The target is a VOC family protein from Actinomycetes, possibly a single domain of it. Its site combines strands, a loop and helices, and the binder is an antibody Fv.

Target sequence: MRLYVPDADAVHRRAVEAGGTSVTKVTHLFFGDRVGRVRDPFGNLYWIQTHIEDVSEEELERRLADPEFVKAMEYVQSADFFPGRER

Starting design: VH: EVQLVESGGGLVQPGGSLRLSCAASGFNIDDYSMTWVRQAPGKGLEWVSYISRSGSSTYYADSVKGRFTISRDNSKNTLYLQMNSLRAEDTAVYYCARIKFTGHVIRAAVWGQGTLVTVSS VL: DIQMTQSPSSLSASVGDRVTITCQASQDNFPFANWYQQKPGKAPKLLIYDDSKLETGVPSRFSGSGSGTDFTFTISSLQPEDIATYYCQQFFLPQATFGQGTKVEIK

In silico complex, binder last:
Amino acid sequence: MRLYVPDADAVHRRAVEAGGTSVTKVTHLFFGDRVGRVRDPFGNLYWIQTHIEDVSEEELERRLADPEFVKAMEYVQSADFFPGRER
Amino acid sequence: EVQLVESGGGLVQPGGSLRLSCAASGFNIDDYSMTWVRQAPGKGLEWVSYISRSGSSTYYADSVKGRFTISRDNSKNTLYLQMNSLRAEDTAVYYCARIKFTGHVIRAAVWGQGTLVTVSS
Amino acid sequence: DIQMTQSPSSLSASVGDRVTITCQASQDNFPFANWYQQKPGKAPKLLIYDDSKLETGVPSRFSGSGSGTDFTFTISSLQPEDIATYYCQQFFLPQATFGQGTKVEIK
């Protein structure tokens, strides 16, 4: 399930504090969104997402070649909970 | 009129090489990222490669990494695909396409007609 | 690698019928979908991008939606010119993946 919220960092943190588990930490992605993933205590998975910037076509292309944005997307796309990586 | 025209396909033996060209008209390719997509006879579409506007960034499908090289000559308004160490499974129609980056996706809205590559002994 | 699995592989329908094609990503790795039409002997044509956005010049009988890993493409009223194979597609660094295709025929 995808949840578009005003502040993904705050919602992700509150979900974890309320007994949820961080699956991926909130990460800034190349298309200008901050995206995190949580599992609630019942096992349901949520993408928590905030659009924080509009990114031009030229900048999107540049970000496809930027190692930090590539790593960020690879991390989010792993979809796995990695022990020791979610801290 | 915006057009892409592929050429350079043909029959080649396994282990051989072939260079495909994609000539653009009605627009300057230096304003666009470009891609190659292939389709084996009777099969679905398979993405092959991507190149940025300047040519400084390239990406390849795992099935072709190390064997295929995408390049561009913006002065000739032409995209290329150098295919080396060809295998029977590379037999396909090869399309070039112009990319537009929108939202969360890269979309290919302008395609060429394709050129057939047959790899057979 | 992520796979995109389309259902059904083929279908036959009458003119005026509502046609629905589904596409499922093998993992919930934050997928978004494009939809392409390919008529026999022709290059693919983009219809829908970013799950639900209609490409310019595409008739409004075509639509798309997505939820999680499940993506749906709909033709609200099938026309004779809609005979084609339809592909879903996901593109993320470093890979792009097409579904295997759905062949649509008129009864």

Structures and binding effects alike are computed, not measured, and may be mistaken. Numbering is sequential along each chain. Binder residues are labelled heavy or light, and unlabelled residues belong to the target. Initially, the heavy chain mainly meets a helix bearing Glu57, Glu61 and Leu64, while light CDR-L1 lies against Arg2, Arg37 and Trp47. Each step modifies the best design so far, called the parent.

With heavy Y50W and light P31A, the binder is predicted to grip the target about as well as before. Heavy position 50, in CDR-H2, only grazes Leu64 with either ring. Light Ala31, in CDR-L1, keeps proline's hydrogen bond to Arg2, which uses the backbone. The parent is retained.

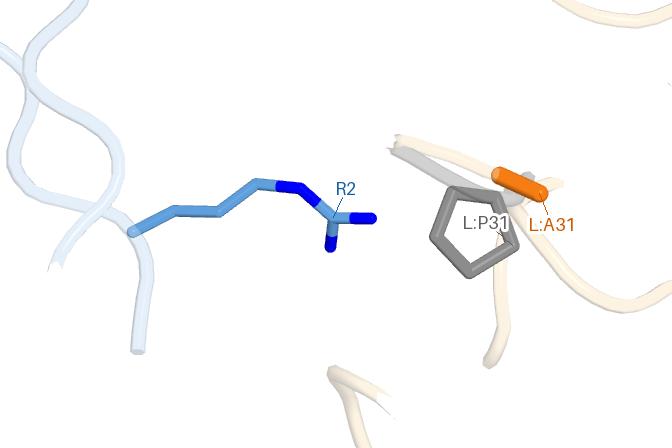
Light P31A beside target Arg2, with the old side chain gray, the new one orange and target residues blue. In every panel, a dashed line is a polar contact in that particular model; the text goes by what most predictions agree on, which may be fewer bonds.

For heavy S52K with light F30L, predicted binding deteriorates. In the parent, heavy Ser52 rests against Glu61, and light Phe30 lies among Leu29, Phe31, Val35, Trp47 and Gln49. The variant has no reliable pose, so its contacts cannot explain the decline, and it is discarded.

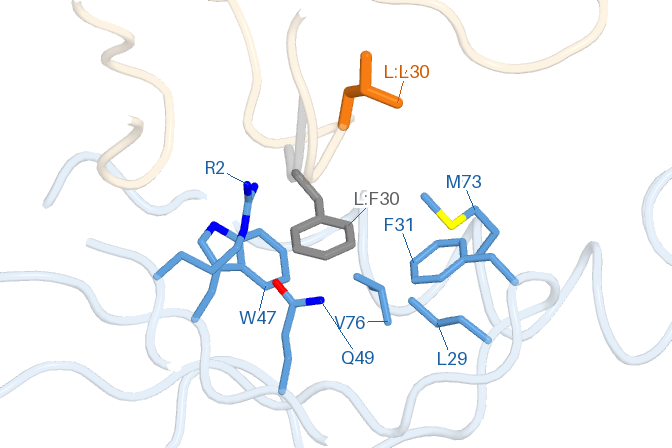
Light F30L with target Leu29, Phe31, Trp47 and Gln49.

Combining heavy S56G with light F92Y favors binding in the model. Heavy position 56 makes no lasting contact either way. In CDR-L3, light Tyr92 keeps phenylalanine's packing against Met73 but not Gln77. Elsewhere, light Asn29 gains a backbone hydrogen bond to Gln77, and heavy Lys100 a salt bridge to Glu57. These polar links may explain the gain, though neither substitution is isolated. Both are carried forward.

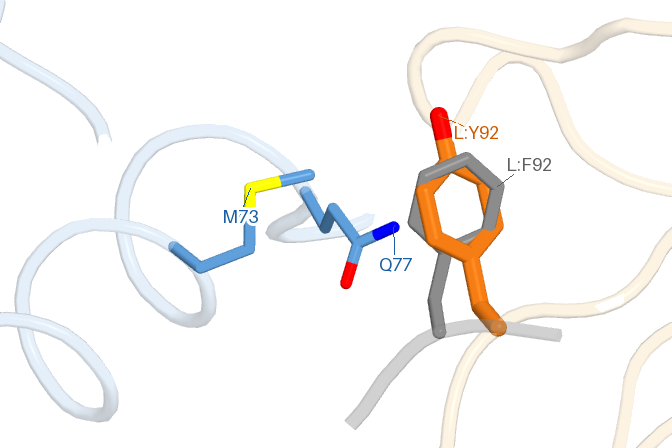
Light F92Y with target Met73 and Gln77.

The light D28E and N29L variant is predicted to bind far less strongly. The longer light Glu28 lies against Leu45, Trp47 and Phe81, giving up aspartate's hydrogen bonds to Arg37 and Trp47. Light Leu29 loses Gln77, and CDR-H3 loses its polar links to Glu57. The new packing seems a poor exchange for these bonds, and the parent stays.

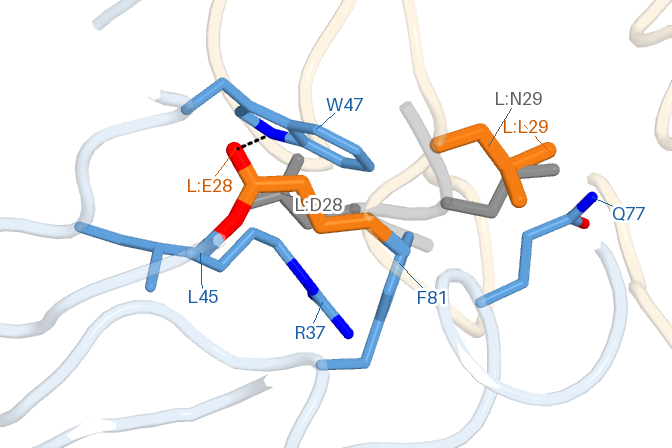
Light D28E and N29L with target Arg37, Trp47, Gln77 and Phe81.

With heavy G103R, the modelled grip is worse. Where glycine in CDR-H3 only brushes the target, arginine forms a salt bridge with Asp33 and a hydrogen bond to His51. However, heavy Lys100 loses its salt bridge to Glu57, which may outweigh those gains. The substitution is not adopted at this step.

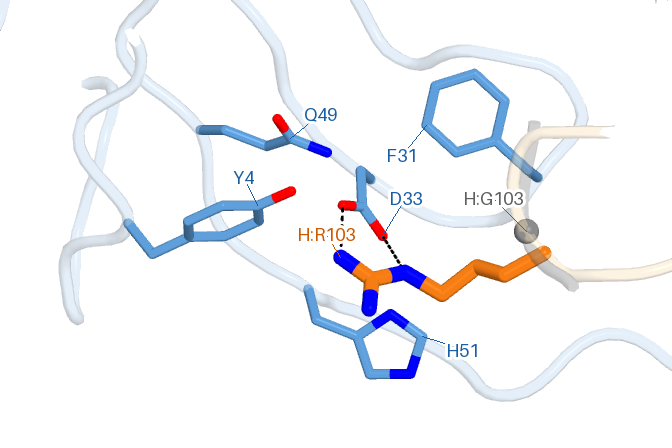
Heavy G103R with target Phe31, Asp33 and His51.

For heavy F101I, predicted binding improves over the parent. Isoleucine keeps the backbone hydrogen bond to Glu57 and the packing against Glu57 and Leu60, while releasing Leu64. A smaller, branched side chain may sit more comfortably against this helix, although the contacts alone do not explain the gain. This variant becomes the parent.

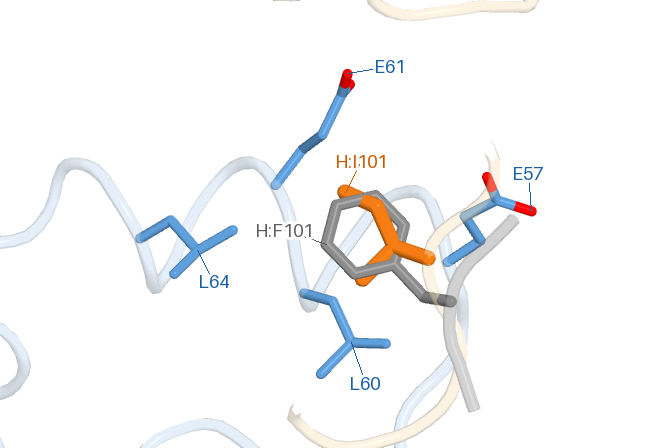
Heavy F101I with target Glu57, Leu60, Glu61 and Leu64.

Together, heavy Y32Q and Y50K strongly disfavor binding in the model. Both tyrosines only skim Glu61; glutamine does likewise, and lysine finds no stable partner despite the nearby acid. Heavy Arg53 loses its salt bridge to Glu61, and the backbone bonds to Glu57 and Gln77 disappear. One or both rings may support the binding loops indirectly, and both are kept.

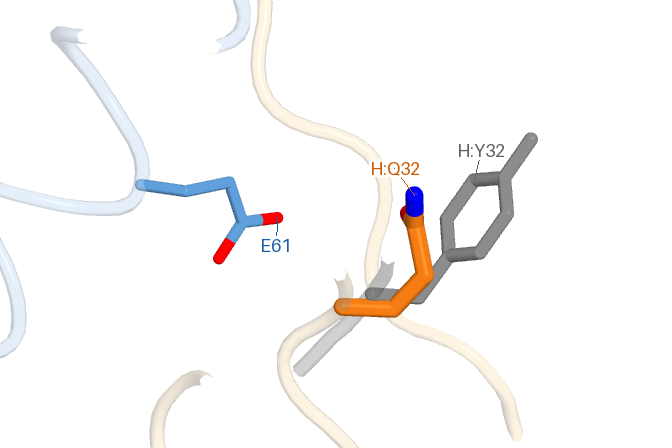
Heavy Y32Q near target Glu61, with the old binder laid onto the new pose.

The variant carrying heavy H104S and light N29K is expected to bind much less strongly. The substitutions remove a ring that lies against Phe31 and an amide that lies against Gln77. No dependable pose emerges, leaving the cause unresolved, and the parent stands.

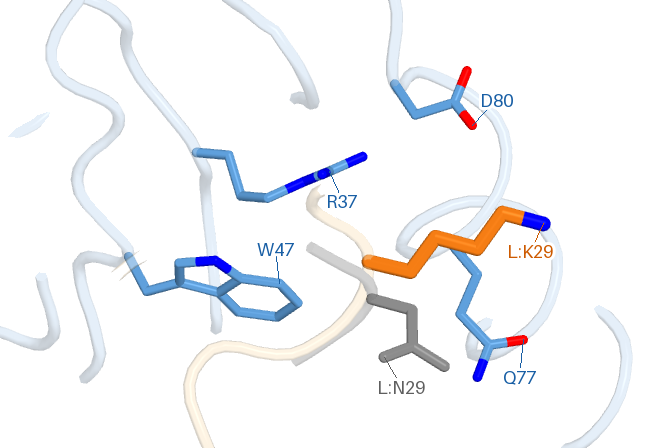
Light N29K with target Arg37, Trp47, Gln77 and Asp80.

With heavy K100R and G103R, the binder is predicted to grip better. Heavy Arg103 again engages Asp33 and His51, now also lying against Phe31, while heavy Arg100 preserves the salt bridge to Glu57. Light Asp28 also regains a salt bridge to Arg37. Holding Asp33 and Glu57 at once plausibly distinguishes this result from G103R alone, though heavy Ile101 is now present too. Both arginines are carried forward.

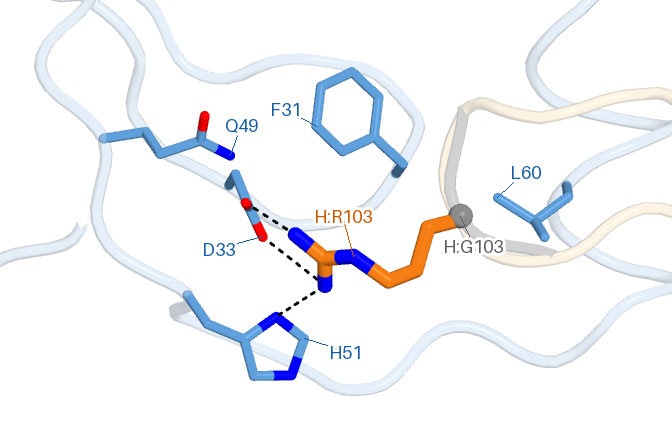
Heavy G103R with target Phe31, Asp33 and His51.

For heavy S54D with light F30L, modelled binding deteriorates sharply. Heavy position 54 stays clear of the target. Light Leu30 keeps Phe31 and Trp47 and reaches Met73 and Val76, but loses phenylalanine's contacts with Arg2, Val35 and Gln49. Leucine may fill this strand surface less well than a flat ring, or the added charge may suit the acidic helix poorly. Neither is adopted.

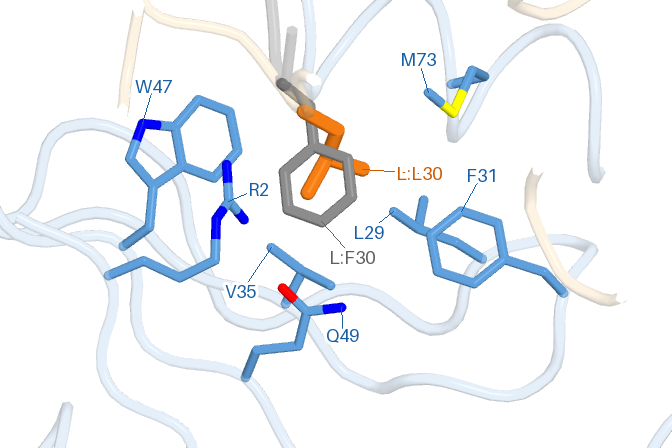
Light F30L with target Arg2, Phe31, Val35, Trp47 and Met73.

Pairing light F30L with light P94A markedly disfavors predicted binding. Here light Leu30 merely grazes Arg2 and Gln77, and light Asp28 loses its hold on Arg37. Light Ala94 brushes Leu64, whereas proline has no lasting contact. CDR-L1 appears to loosen, although the substitutions cannot be separated. The parent is unchanged.

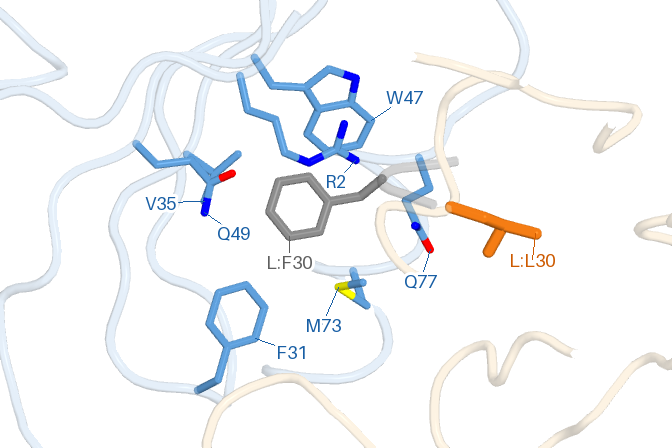
Light F30L with target Arg2, Phe31, Trp47 and Gln77.

The light P31Q variant is predicted to bind far less strongly. The backbone bond to Arg2 vanishes, the pose shifts, and contacts are lost between light Asp28 and Arg37 and between heavy His104 and Phe31. Since alanine preserves the Arg2 bond in an earlier pair, glutamine's size or polarity is a likelier cause than loss of the ring alone. Proline stays.

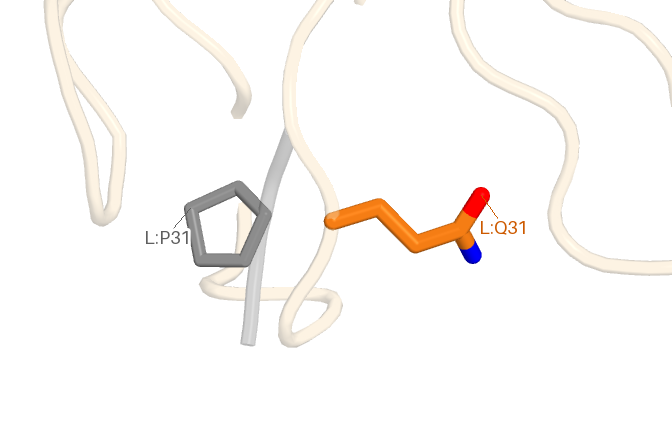
Light P31Q, with the old binder laid onto the new pose and no target residue close enough to draw.

With heavy S54D and light P94A, the computed grip is much worse. Heavy Asp54 again finds no partner, light Ala94 only brushes Leu64, and heavy Arg103 moves its packing from Phe31 to His51. These modest changes do not explain so large a decline. The pair is dropped, and its result shows that F30L need not be solely responsible for the earlier losses involving these substitutions.

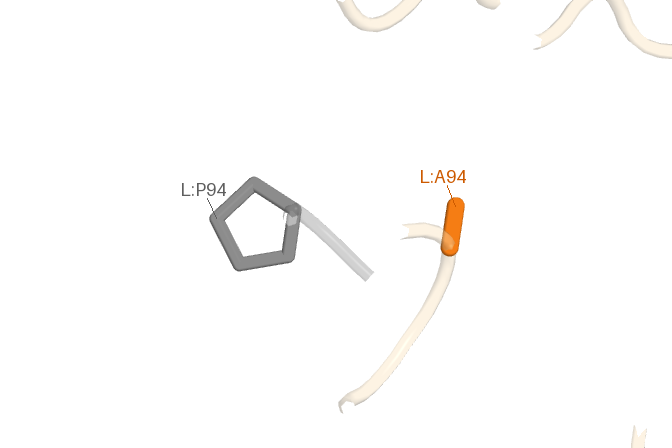
Light P94A, with the old binder laid onto the new pose and no target residue within drawing range.

For heavy S57N, predicted binding is essentially unchanged. In CDR-H2, asparagine settles against Ala65, which serine only grazes. This peripheral contact apparently adds little, and the parent is retained.

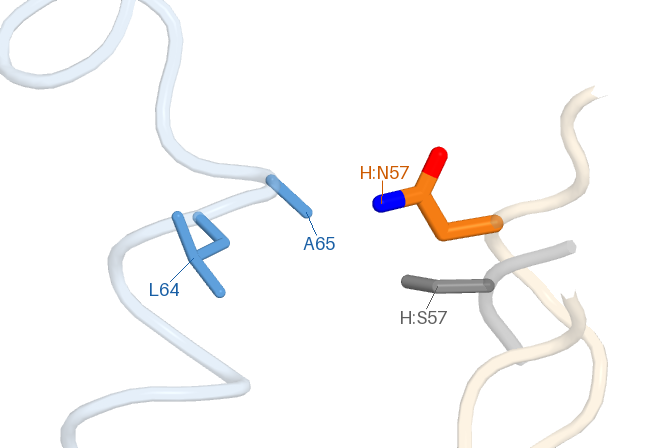
Heavy S57N with target Leu64 and Ala65.

Heavy I99K combined with light N29L strongly disfavors binding in the model. Heavy Lys99 forms no salt bridge with Glu57, which isoleucine only skims. Light Leu29 still lies against Gln77 but loses the backbone hydrogen bond. Heavy Arg53 and Ile101 also lose their polar links to the helix, suggesting a wider disturbance. Neither substitution is kept.

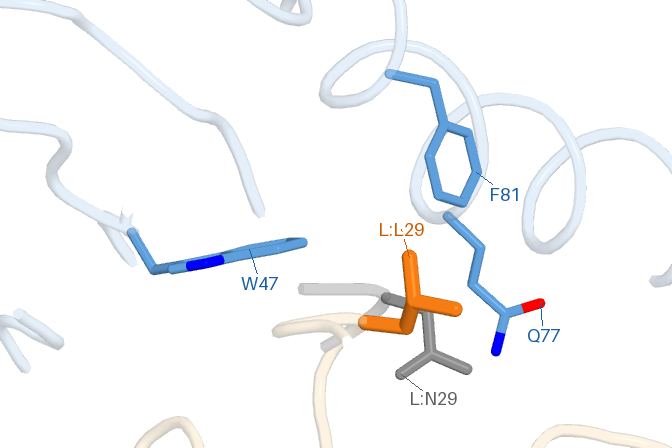
Light N29L with target Trp47, Gln77 and Phe81.

The best design carries heavy S56G, K100R, F101I and G103R with light F92Y. It is predicted to bind far better than the starting design, with a confidently modelled interface.

Final design: VH: EVQLVESGGGLVQPGGSLRLSCAASGFNIDDYSMTWVRQAPGKGLEWVSYISRSGGSTYYADSVKGRFTISRDNSKNTLYLQMNSLRAEDTAVYYCARIRITRHVIRAAVWGQGTLVTVSS VL: DIQMTQSPSSLSASVGDRVTITCQASQDNFPFANWYQQKPGKAPKLLIYDDSKLETGVPSRFSGSGSGTDFTFTISSLQPEDIATYYCQQFYLPQATFGQGTKVEIK

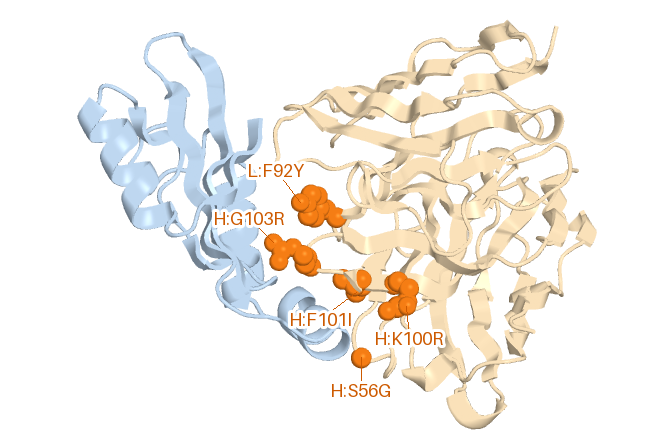
The final complex, with the target pale blue, the binder pale orange and side chains that differ from the start as orange spheres.

The predictions favor a binder that meets this target's acids with well-placed arginines: heavy Arg53 at Glu61, heavy Arg100 at Glu57 and heavy Arg103 at Asp33, the last provided that Glu57 stays engaged. Heavy Ser33 and Tyr59 add hydrogen bonds along the helix. Isoleucine is preferred to phenylalanine at heavy 101, and the ring of heavy His104 covers Phe31. In the light chain, the favored arrangement is a short acid at 28 for Arg37 and Trp47, asparagine at 29 for Gln77, an aromatic ring at 30 on the strands, a compact residue at 31 near Arg2, and tyrosine at 92 against Met73.

The predictions argue against glutamine at light 31. With less certainty, because they occur only in pairs, they also disfavor leucine at light 29 or 30, glutamate at light 28, aspartate at heavy 54, replacement of light Pro94, and lysines that lack an acidic partner.